# Fitting a helical minibinder to an S26 peptidase domain

The target, a peptidase S26 domain-containing protein from Panagrolaimidae, presents an oily surface of aliphatic and aromatic side chains, bordered by arginines. A binder must cover that surface without stranding polar groups against it. Our starting design attempts this with 63 residues and two helices.

Target sequence: MPETVSWARTFTQKVVLRFLYIYSGCNVVSTYLGGVVFLSGDSMQPTIQGGDVVATRTFRPRVHKVEKGQIVCVKSPTDPGLLVCKRVAALEHERVGNVVIEGHSVNPRVAKGHVFLLGDNLDSSTDSRQYGPVPMGLIHSKVVFRVWPPHRIGWLNDSA

Starting binder: EEGELTEEQQAYFEKFFDFLKEFAKEEDDNDEEVEYLEENREEFKVQAKAFYYFLKARDEAQQ

Computed backbone of the complex, before any changes:
């Protein structure tokens, strides 16, 4: 082939492949996954690292129950435009266990309709220790599966 | 090498596909959705390969 024709095919191939990759990313999310979250920050380390992509399932109260140990994405109580991922440490009517709040070891009881959230990286997480138990109505989705990076693909369920 | 990427992609597809089947069972106990996934396994592989390269391109751009 002439060198000019080969260059034109290669350029066109690169442009088409870029479009197909973006389109396929949207299709995989919409067809097979309920949602994905591109995580930054370190509040859930080592369980979830910055740069991880995780699959989520929209929370459906009739079908899904919130359980202790689950990782959930919630609307941030302090910044309503932001979703944050935290682990459910306690359910309504349960005591959290000894946690340090404002320098004091306390064992609060979770109010009805609320959950107590902790980041897995306690030293780098702003969570229910600062803003208190979170109403279940702010729960957007459950985090279920790490889809990226490839060498760490796998379930992220629950397990305390 | 192309063979190494193919093997990594294949392992990735298998784990991802297993997740989708298990998740379909858990959500609705829906054997029809699981059967649909199995019948369209090759279509999933095509889309997942593109998804893999989408995420790989994102990681390279973040460097």
């Amino acid at each position: 082939m002439p060198e000019t024709v080969s260059w034109a095919r290669t350029f066109t191939q690169k442009v088409v492949l870029r479009f197909l990759y973006i389109y396929s990313g949207c299709n995989v999310v919409s067809t097979y996954l309920g949602g994905v979250v591109f995580l930054s920050g370190d509040s859930m380390q080592p369980t979830i690292q910055g740069g991880d992509v995780v699959a989520t399932r929209t929370f459906r109260p009739r079908v899904h129950k919130v359980e202790k140990g689950q990782i959930v994405c919630v609307k941030s109580p302090t910044d309503p435009g932001l979703l944050v991922c935290k682990r459910v440490a306690a359910l309504e009517h349960e005591r959290v266990g000894n946690v340090v709040i404002e320098g004091h070891s306390v064992n609060p009881r979770v109010a009805k309709g609320h959950v107590f959230l902790l980041g897995d990286n306690l030293d780098s997480s702003t969570d229910s220790r600062q803003y208190g138990p979170v109403p279940m109505g702010l729960i957007h989705s459950k985090v279920v599966f790490r889809v990226w990076p490839p060498h760490r693909i796998g379930w992220l369920n629950d397990s305390a | 090498e192309e063979g190494e990427l193919t093997e990594e992609q294949q392992a990735y597809f298998e784990k991802f596909f297993d997740f989708l089947k298990e998740f379909a069972k858990e959500e609705d106990d829906n054997d029809e959705e699981v059967e649909y996934l199995e019948e369209n396994r090759e279509e999933f592989k095509v889309q997942a390969k593109a998804f893999y390269y989408f995420l790989k391109a994102r990681d390279e751009a973040q460097q």

All structures here are computational predictions, and every outcome is a computed assessment of the interface, not a measurement. Each mutant is compared with the incumbent, the best design so far. Residues belong to the binder unless assigned to the target.

## F23V

Phe23, in the first helix, rests against target Arg57 and Val144. The valine mutant ranks better and becomes the incumbent. Val23 meets target Tyr32 instead, while Phe16 and Leu20 reach target Val29. The smaller side chain may let this particular helix arrangement settle more closely.

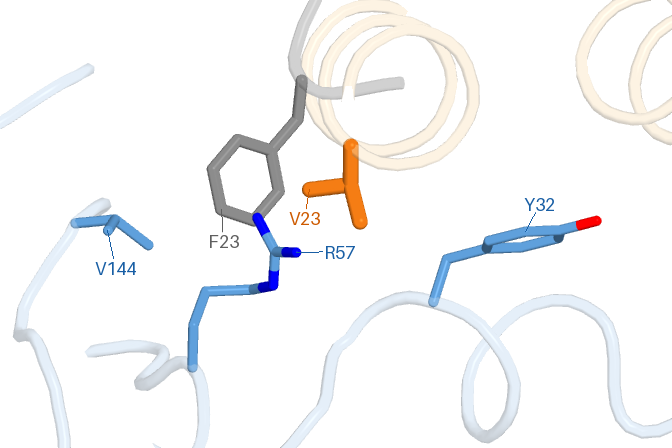
F23V near target Tyr32, Arg57 and Val144, with the old side chain gray, the new one orange and target residues blue. Only one of the repeated predictions is pictured each time, with dashes for its possible hydrogen bonds; only those that persist from model to model count as bonds in the text.

## Y12D, L20M, E27Q

In the first helix, Tyr12 hydrogen-bonds to the backbone of target Val147 and lies against target Pro150 and Ile153. Leu20 touches target Val29, Tyr32 and Leu33, and Glu27 pairs with target Arg57.

This mutant ranks far worse, with no reliable pose. Putting a carboxylate in a hydrophobic niche is a plausible cause, though losing the salt bridge or changing Leu20 could contribute.

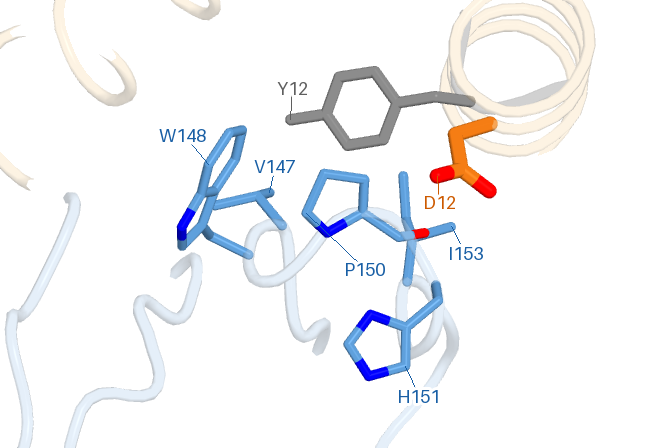
Y12D, overlaid on the earlier pose, near target Val147, Pro150 and Ile153.

## V23W, A24V, K56I

Val23 and Ala24 both contact target Tyr32, while Lys56, in the second helix, leans on target Trp148. The result ranks far worse. Ile56 keeps its partner, but Trp23 turns to target Arg57 and Val144, and Val24 finds no lasting contact. Added bulk at adjacent positions may explain the shifted pose.

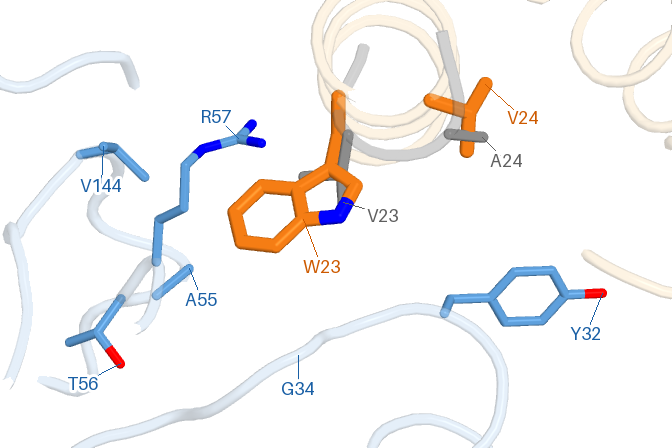
V23W and A24V near target Tyr32, Arg57 and Val144.

## Y12W, E22Q, Q47E

Tyr12 occupies its niche at target Val147, and Glu22 touches target Trp155. Gln47, in the second helix, hydrogen-bonds to the backbone of target Val28 and Val29.

The combination ranks better, and all three mutations are carried forward. Trp12 and Gln22 retain the old contacts, while in a shifted pose Glu47 forms a salt bridge with target Arg18. A broader ring, less charge beside target Trp155 or the new ion pair could each help.

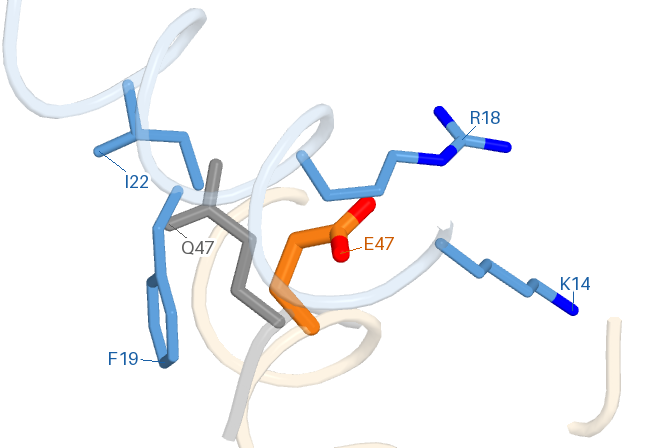
Q47E near target Arg18, Phe19 and Ile22, with the old binder overlaid on the new pose.

## L20W, F51Y, Y52L

Leu20 now only grazes the target. In the second helix, Phe51 contacts target Val15 and Val36, and Tyr52 covers target Trp148 and Pro150.

Together these mutations rank far worse. The binder moves, Trp20 has no steady partner, Tyr51 switches to target Phe19, and Leu52 misses target Pro150. The second helix's hydrophobic fit probably suffers.

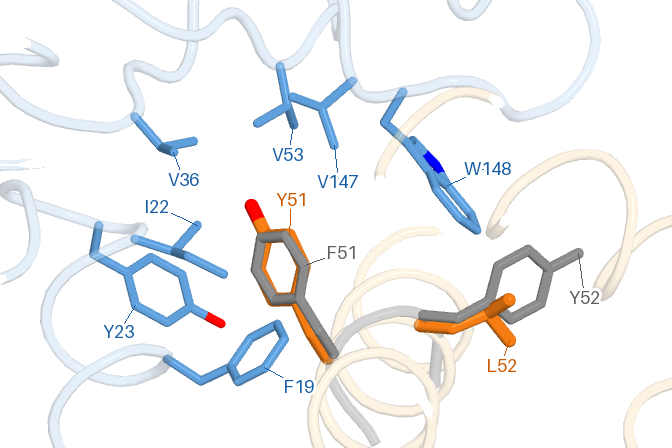
F51Y and Y52L near target Phe19, Val36 and Trp148.

## V23F

Val23, now against target Arg57, reverts to phenylalanine. The ranking stays about the same, so the incumbent remains. Phe23 adds target Val29, Tyr32 and Leu33, but Glu26 and Glu27 lose their salt bridges to target Arg57, and Glu27 pairs with target Arg60. These changes may cancel; valine's earlier advantage seems to depend on its surroundings.

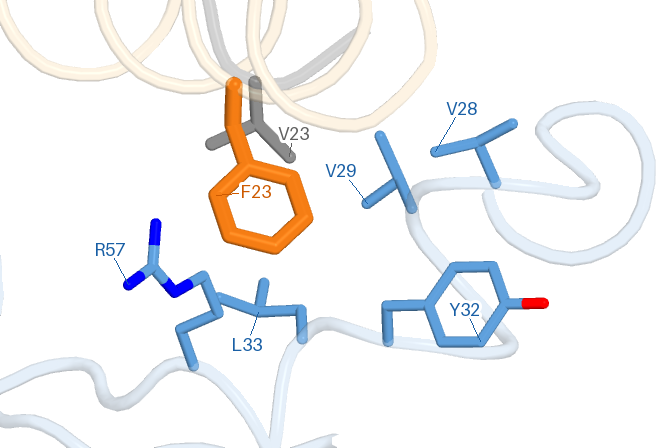
V23F near target Val29, Tyr32, Leu33 and Arg57.

## F44Y

Phe44, in the second helix, sits against target Phe19 and Ile22. Adding a hydroxyl leaves the ranking essentially unchanged. Tyr44 contacts target Tyr23 instead, apparently exchanging one hydrophobic contact for another of similar value.

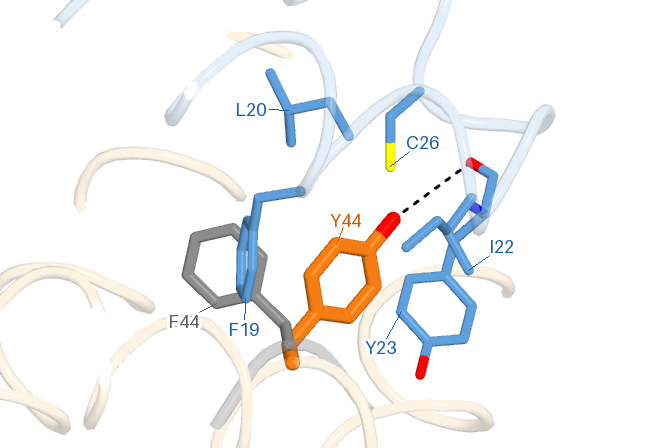
F44Y near target Phe19, Ile22 and Tyr23.

## W12R, E33L, Y52F

Trp12 and Glu33 hydrogen-bond to the target backbone at Val147 and Asn27 respectively, and Tyr52 rests on target Trp148 and Pro150. Far worse is how this mutant ranks, and its placement is uncertain. Arginine may suit the oily niche poorly, and leucine's side chain cannot hydrogen-bond, but neither effect is isolated.

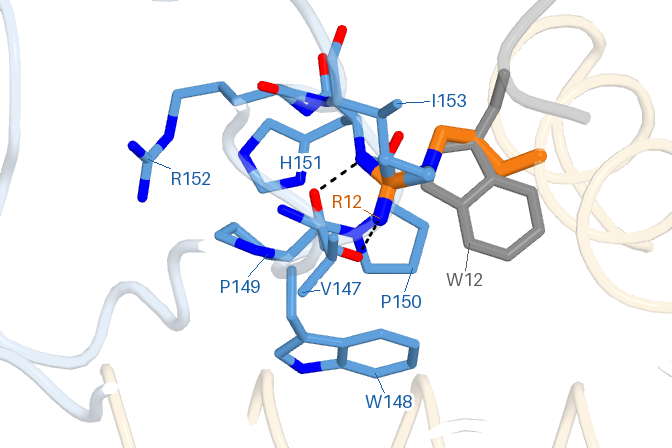
W12R near target Val147, Pro150 and Ile153.

## W12E, Y36L, L55F

Trp12 fills the niche at target Val147, Tyr36 touches target Cys26, and Leu55 nestles among target Phe38, Val53 and Trp148. The mutant ranks far worse and yields no dependable pose. Every charged replacement at position 12 has accompanied this result, which implicates that position despite the companion mutations.

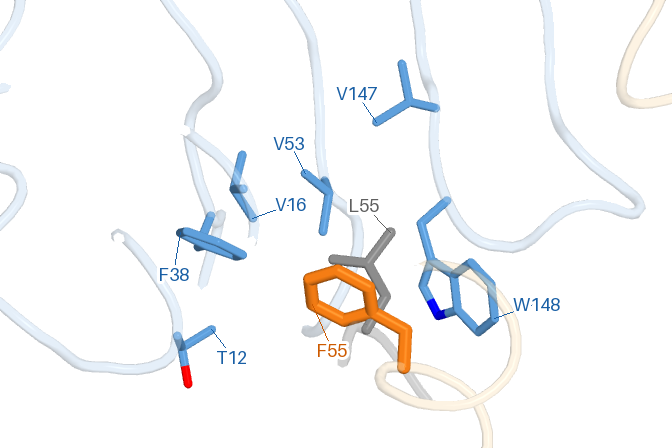
L55F near target Phe38, Val53 and Trp148.

## E8L, F16V, E43S

Glu8 contacts target Pro150, Phe16 contacts target Val147, and Glu43 brushes target Ile22. The mutant ranks roughly level with the incumbent and is not kept. Leu8 retains its partner, Val16 makes only glancing contacts, and Ser43 makes no steady ones. These positions may contribute little here, or their effects may offset.

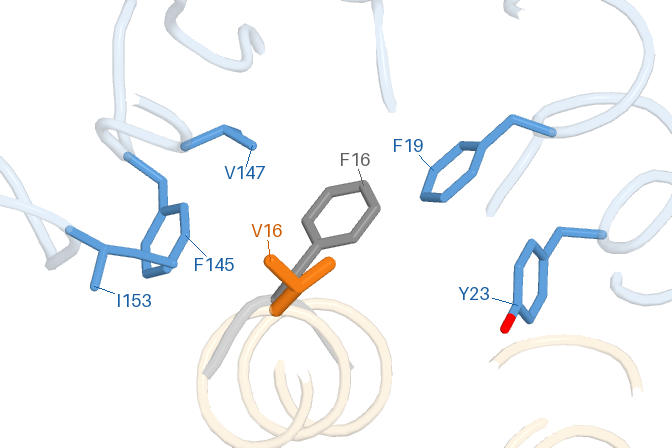
F16V near target Phe19, Val147 and Ile153.

## V23F, D28G, L55Y

Val23 touches target Arg57, Asp28 ends the first helix against target Val28, and Leu55 lies among target Phe38, Val53 and Trp148. This set ranks better and becomes the incumbent.

In the adjusted pose, Tyr55 keeps target Val53 and Trp148 and hydrogen-bonds to target Thr12. Gly28 hardly touches the target, Phe23 spreads across target Val29, Tyr32, Leu33 and Arg57, and Glu27 engages target Arg60. Since V23F alone made little difference, the gain probably involves the new hydroxyl, the removal of a charge beside a valine, or both.

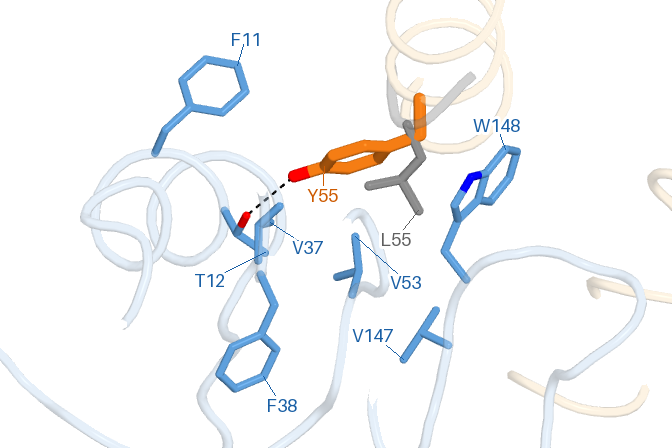
L55Y near target Thr12, Val53 and Trp148.

## E33Q

Glu33, in the second helix, hydrogen-bonds to the backbone of target Asn27 and Val28. Glutamine ranks about the same and is not adopted. It preserves both bonds, suggesting that hydrogen bonding matters more here than charge.

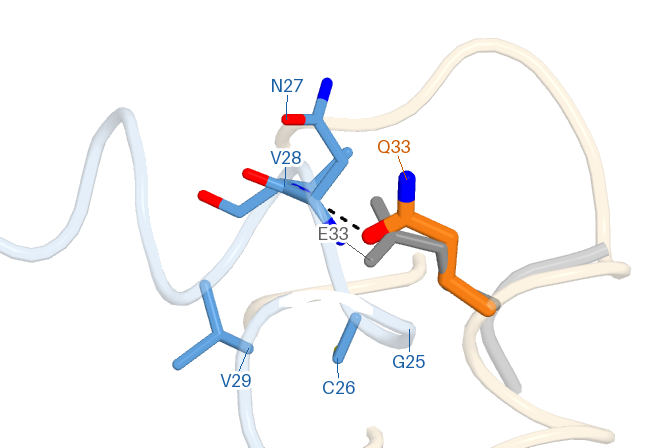
E33Q near target Cys26, Asn27 and Val28.

## E43Q, F44Y, F51W

Glu43 makes a backbone hydrogen bond with target Tyr23. Phe44 contacts target Phe19, Tyr23 and Cys26, and Phe51 contacts target Val15 and Val147.

The trio ranks worse. Gln43 loses that bond, Tyr44 trades target Cys26 for Ile22, and Trp51 leaves target Val147 for Phe19 and Val36. Glu27 also loses its bonds to target Arg60. F44Y was tolerated earlier, so the bulkier Trp51 is one reasonable suspect.

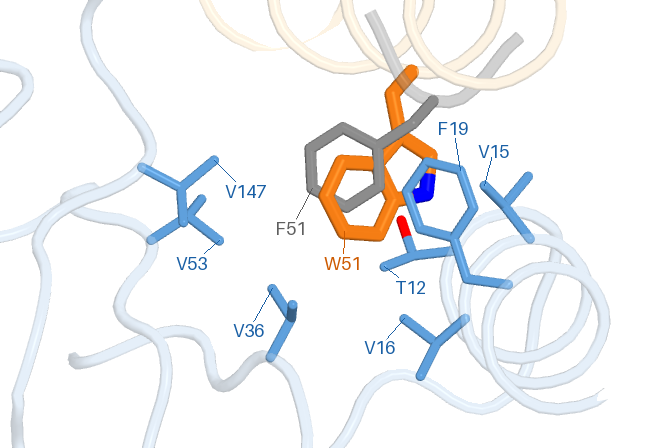
F51W near target Val15, Phe19, Val36 and Val147.

## K15M

Lys15, in the first helix, lies along target Ile153. Methionine makes no real difference to the ranking, and lysine stays. Met15 keeps the contact, which probably needs only a flexible nonpolar stretch of side chain.

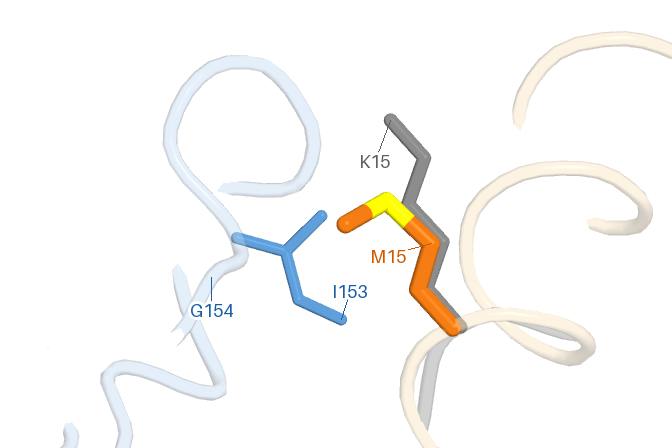
K15M beside target Ile153 and Gly154.

## F19L, E27D, E43S

Phe19 is surrounded by target Leu33, Ala55, Val144, Phe145 and Trp155. Glu27 bonds with target Arg60 and His64, and Glu43 with target Tyr23.

With all three shortened, the design ranks worse. The pose shifts and Leu19 loses target Leu33, Ala55 and Val144. Asp27 pairs only with target Arg57, and Ser43 disengages. An underfilled pocket and reduced polar reach are both plausible costs.

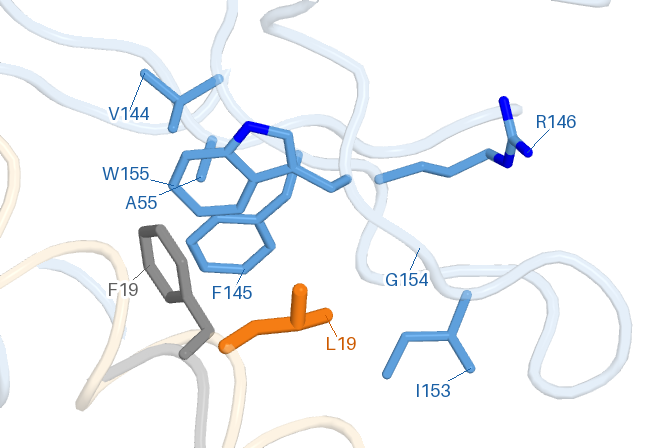
F19L near target Ala55, Val144, Phe145 and Trp155.

## D59S

Asp59, late in the second helix, hydrogen-bonds to target Trp148. This single mutation ranks worse. Ser59 scarcely reaches the tryptophan, suggesting that the longer carboxylate is better placed to accept a bond from the indole NH.

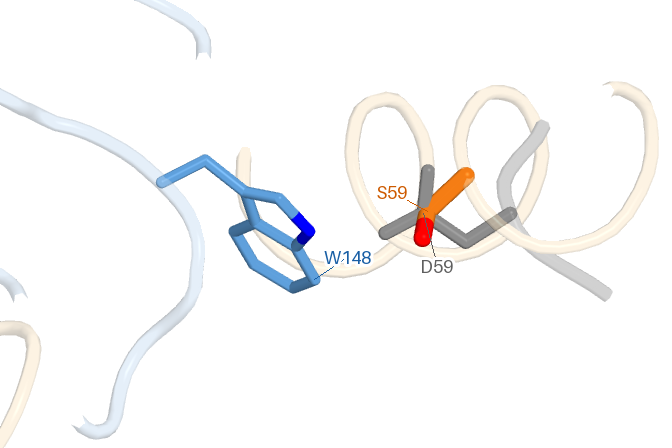
D59S beside target Trp148.

## F23W, E27Q, E47W

Phe23 spans target Val29, Tyr32, Leu33 and Arg57. Glu27 forms a salt bridge with target Arg60, and Glu47 now rests on target Phe19 and Ile22.

The mutant ranks worse. Trp23 gains a hydrogen bond to the backbone of target Tyr32, but Gln27 only skims the arginines and Trp47 moves to target Val29. Two large rings may displace the binder while the lost charge loosens its polar edge.

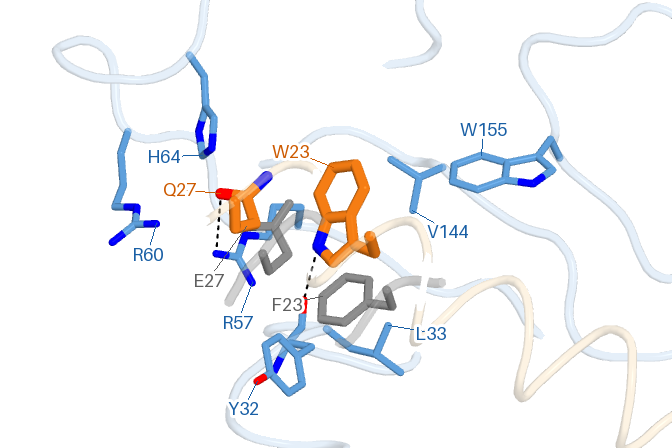
F23W and E27Q near target Tyr32, Arg57, Arg60 and His64.

## W12F, F44Y, Y55L

Trp12 hydrogen-bonds to target Val147 and Tyr55 to target Thr12, while Phe44 lies against target Phe19, Tyr23 and Cys26. These replacements rank worse. Phe12 and Leu55 keep hydrophobic contacts but lose both bonds, and Tyr44 makes only faint contact. This is consistent with a benefit from rings that also hydrogen-bond, though the contributions cannot be separated.

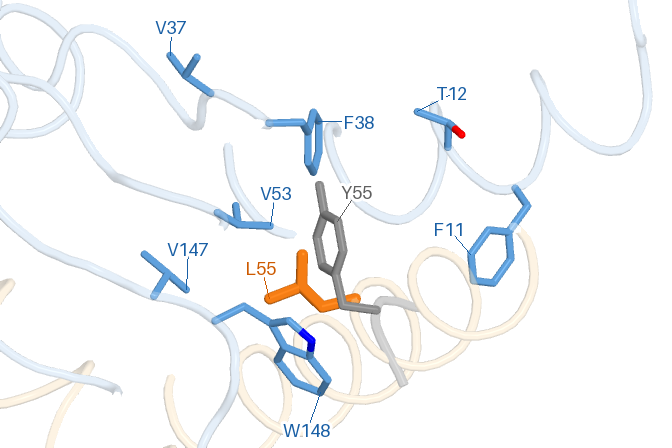
Y55L near target Thr12, Val53 and Trp148.

## What this target wants from a binder

The best design is the incumbent produced by V23F, D28G and L55Y. It ranks far better than the start and has a confidently predicted interface. Position 23 has returned to phenylalanine, leaving Y12W, E22Q, D28G, Q47E and L55Y as the net mutations.

Final binder: EEGELTEEQQAWFEKFFDFLKQFAKEEGDNDEEVEYLEENREEFKVEAKAFYYFYKARDEAQQ

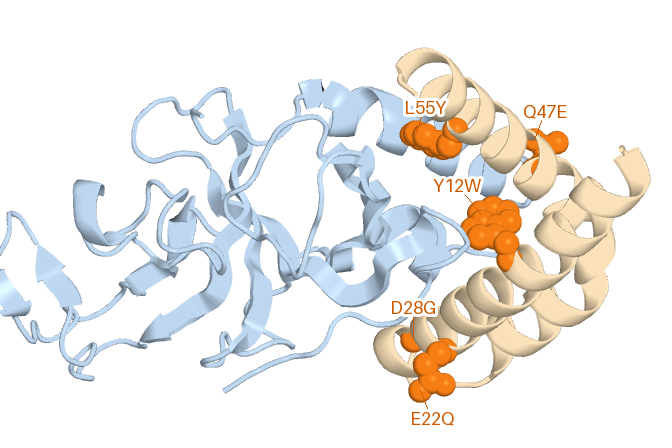
The final complex, with the target pale blue, the binder pale orange and side chains that differ from the start as orange spheres.

The predictions favor a hydrogen-bonding aromatic at position 12, against target Val147, Pro150 and Ile153, and tyrosine at 55, reaching target Thr12. Phe19, Phe51 and Tyr52 supply broad hydrophobic cover, while position 23 accepts phenylalanine or valine depending on context. At the edges, the models favor glutamate at 27 for the target's arginines, glutamate or glutamine at 33 for its backbone, and aspartate at 59 for target Trp148.

The predictions argue against charge at 12, tryptophan at 23, larger rings at 51, and shorter side chains at 19, 27 and 59. Of these warnings, only the one at 59 rests on a single mutation; the others are inferred from combinations.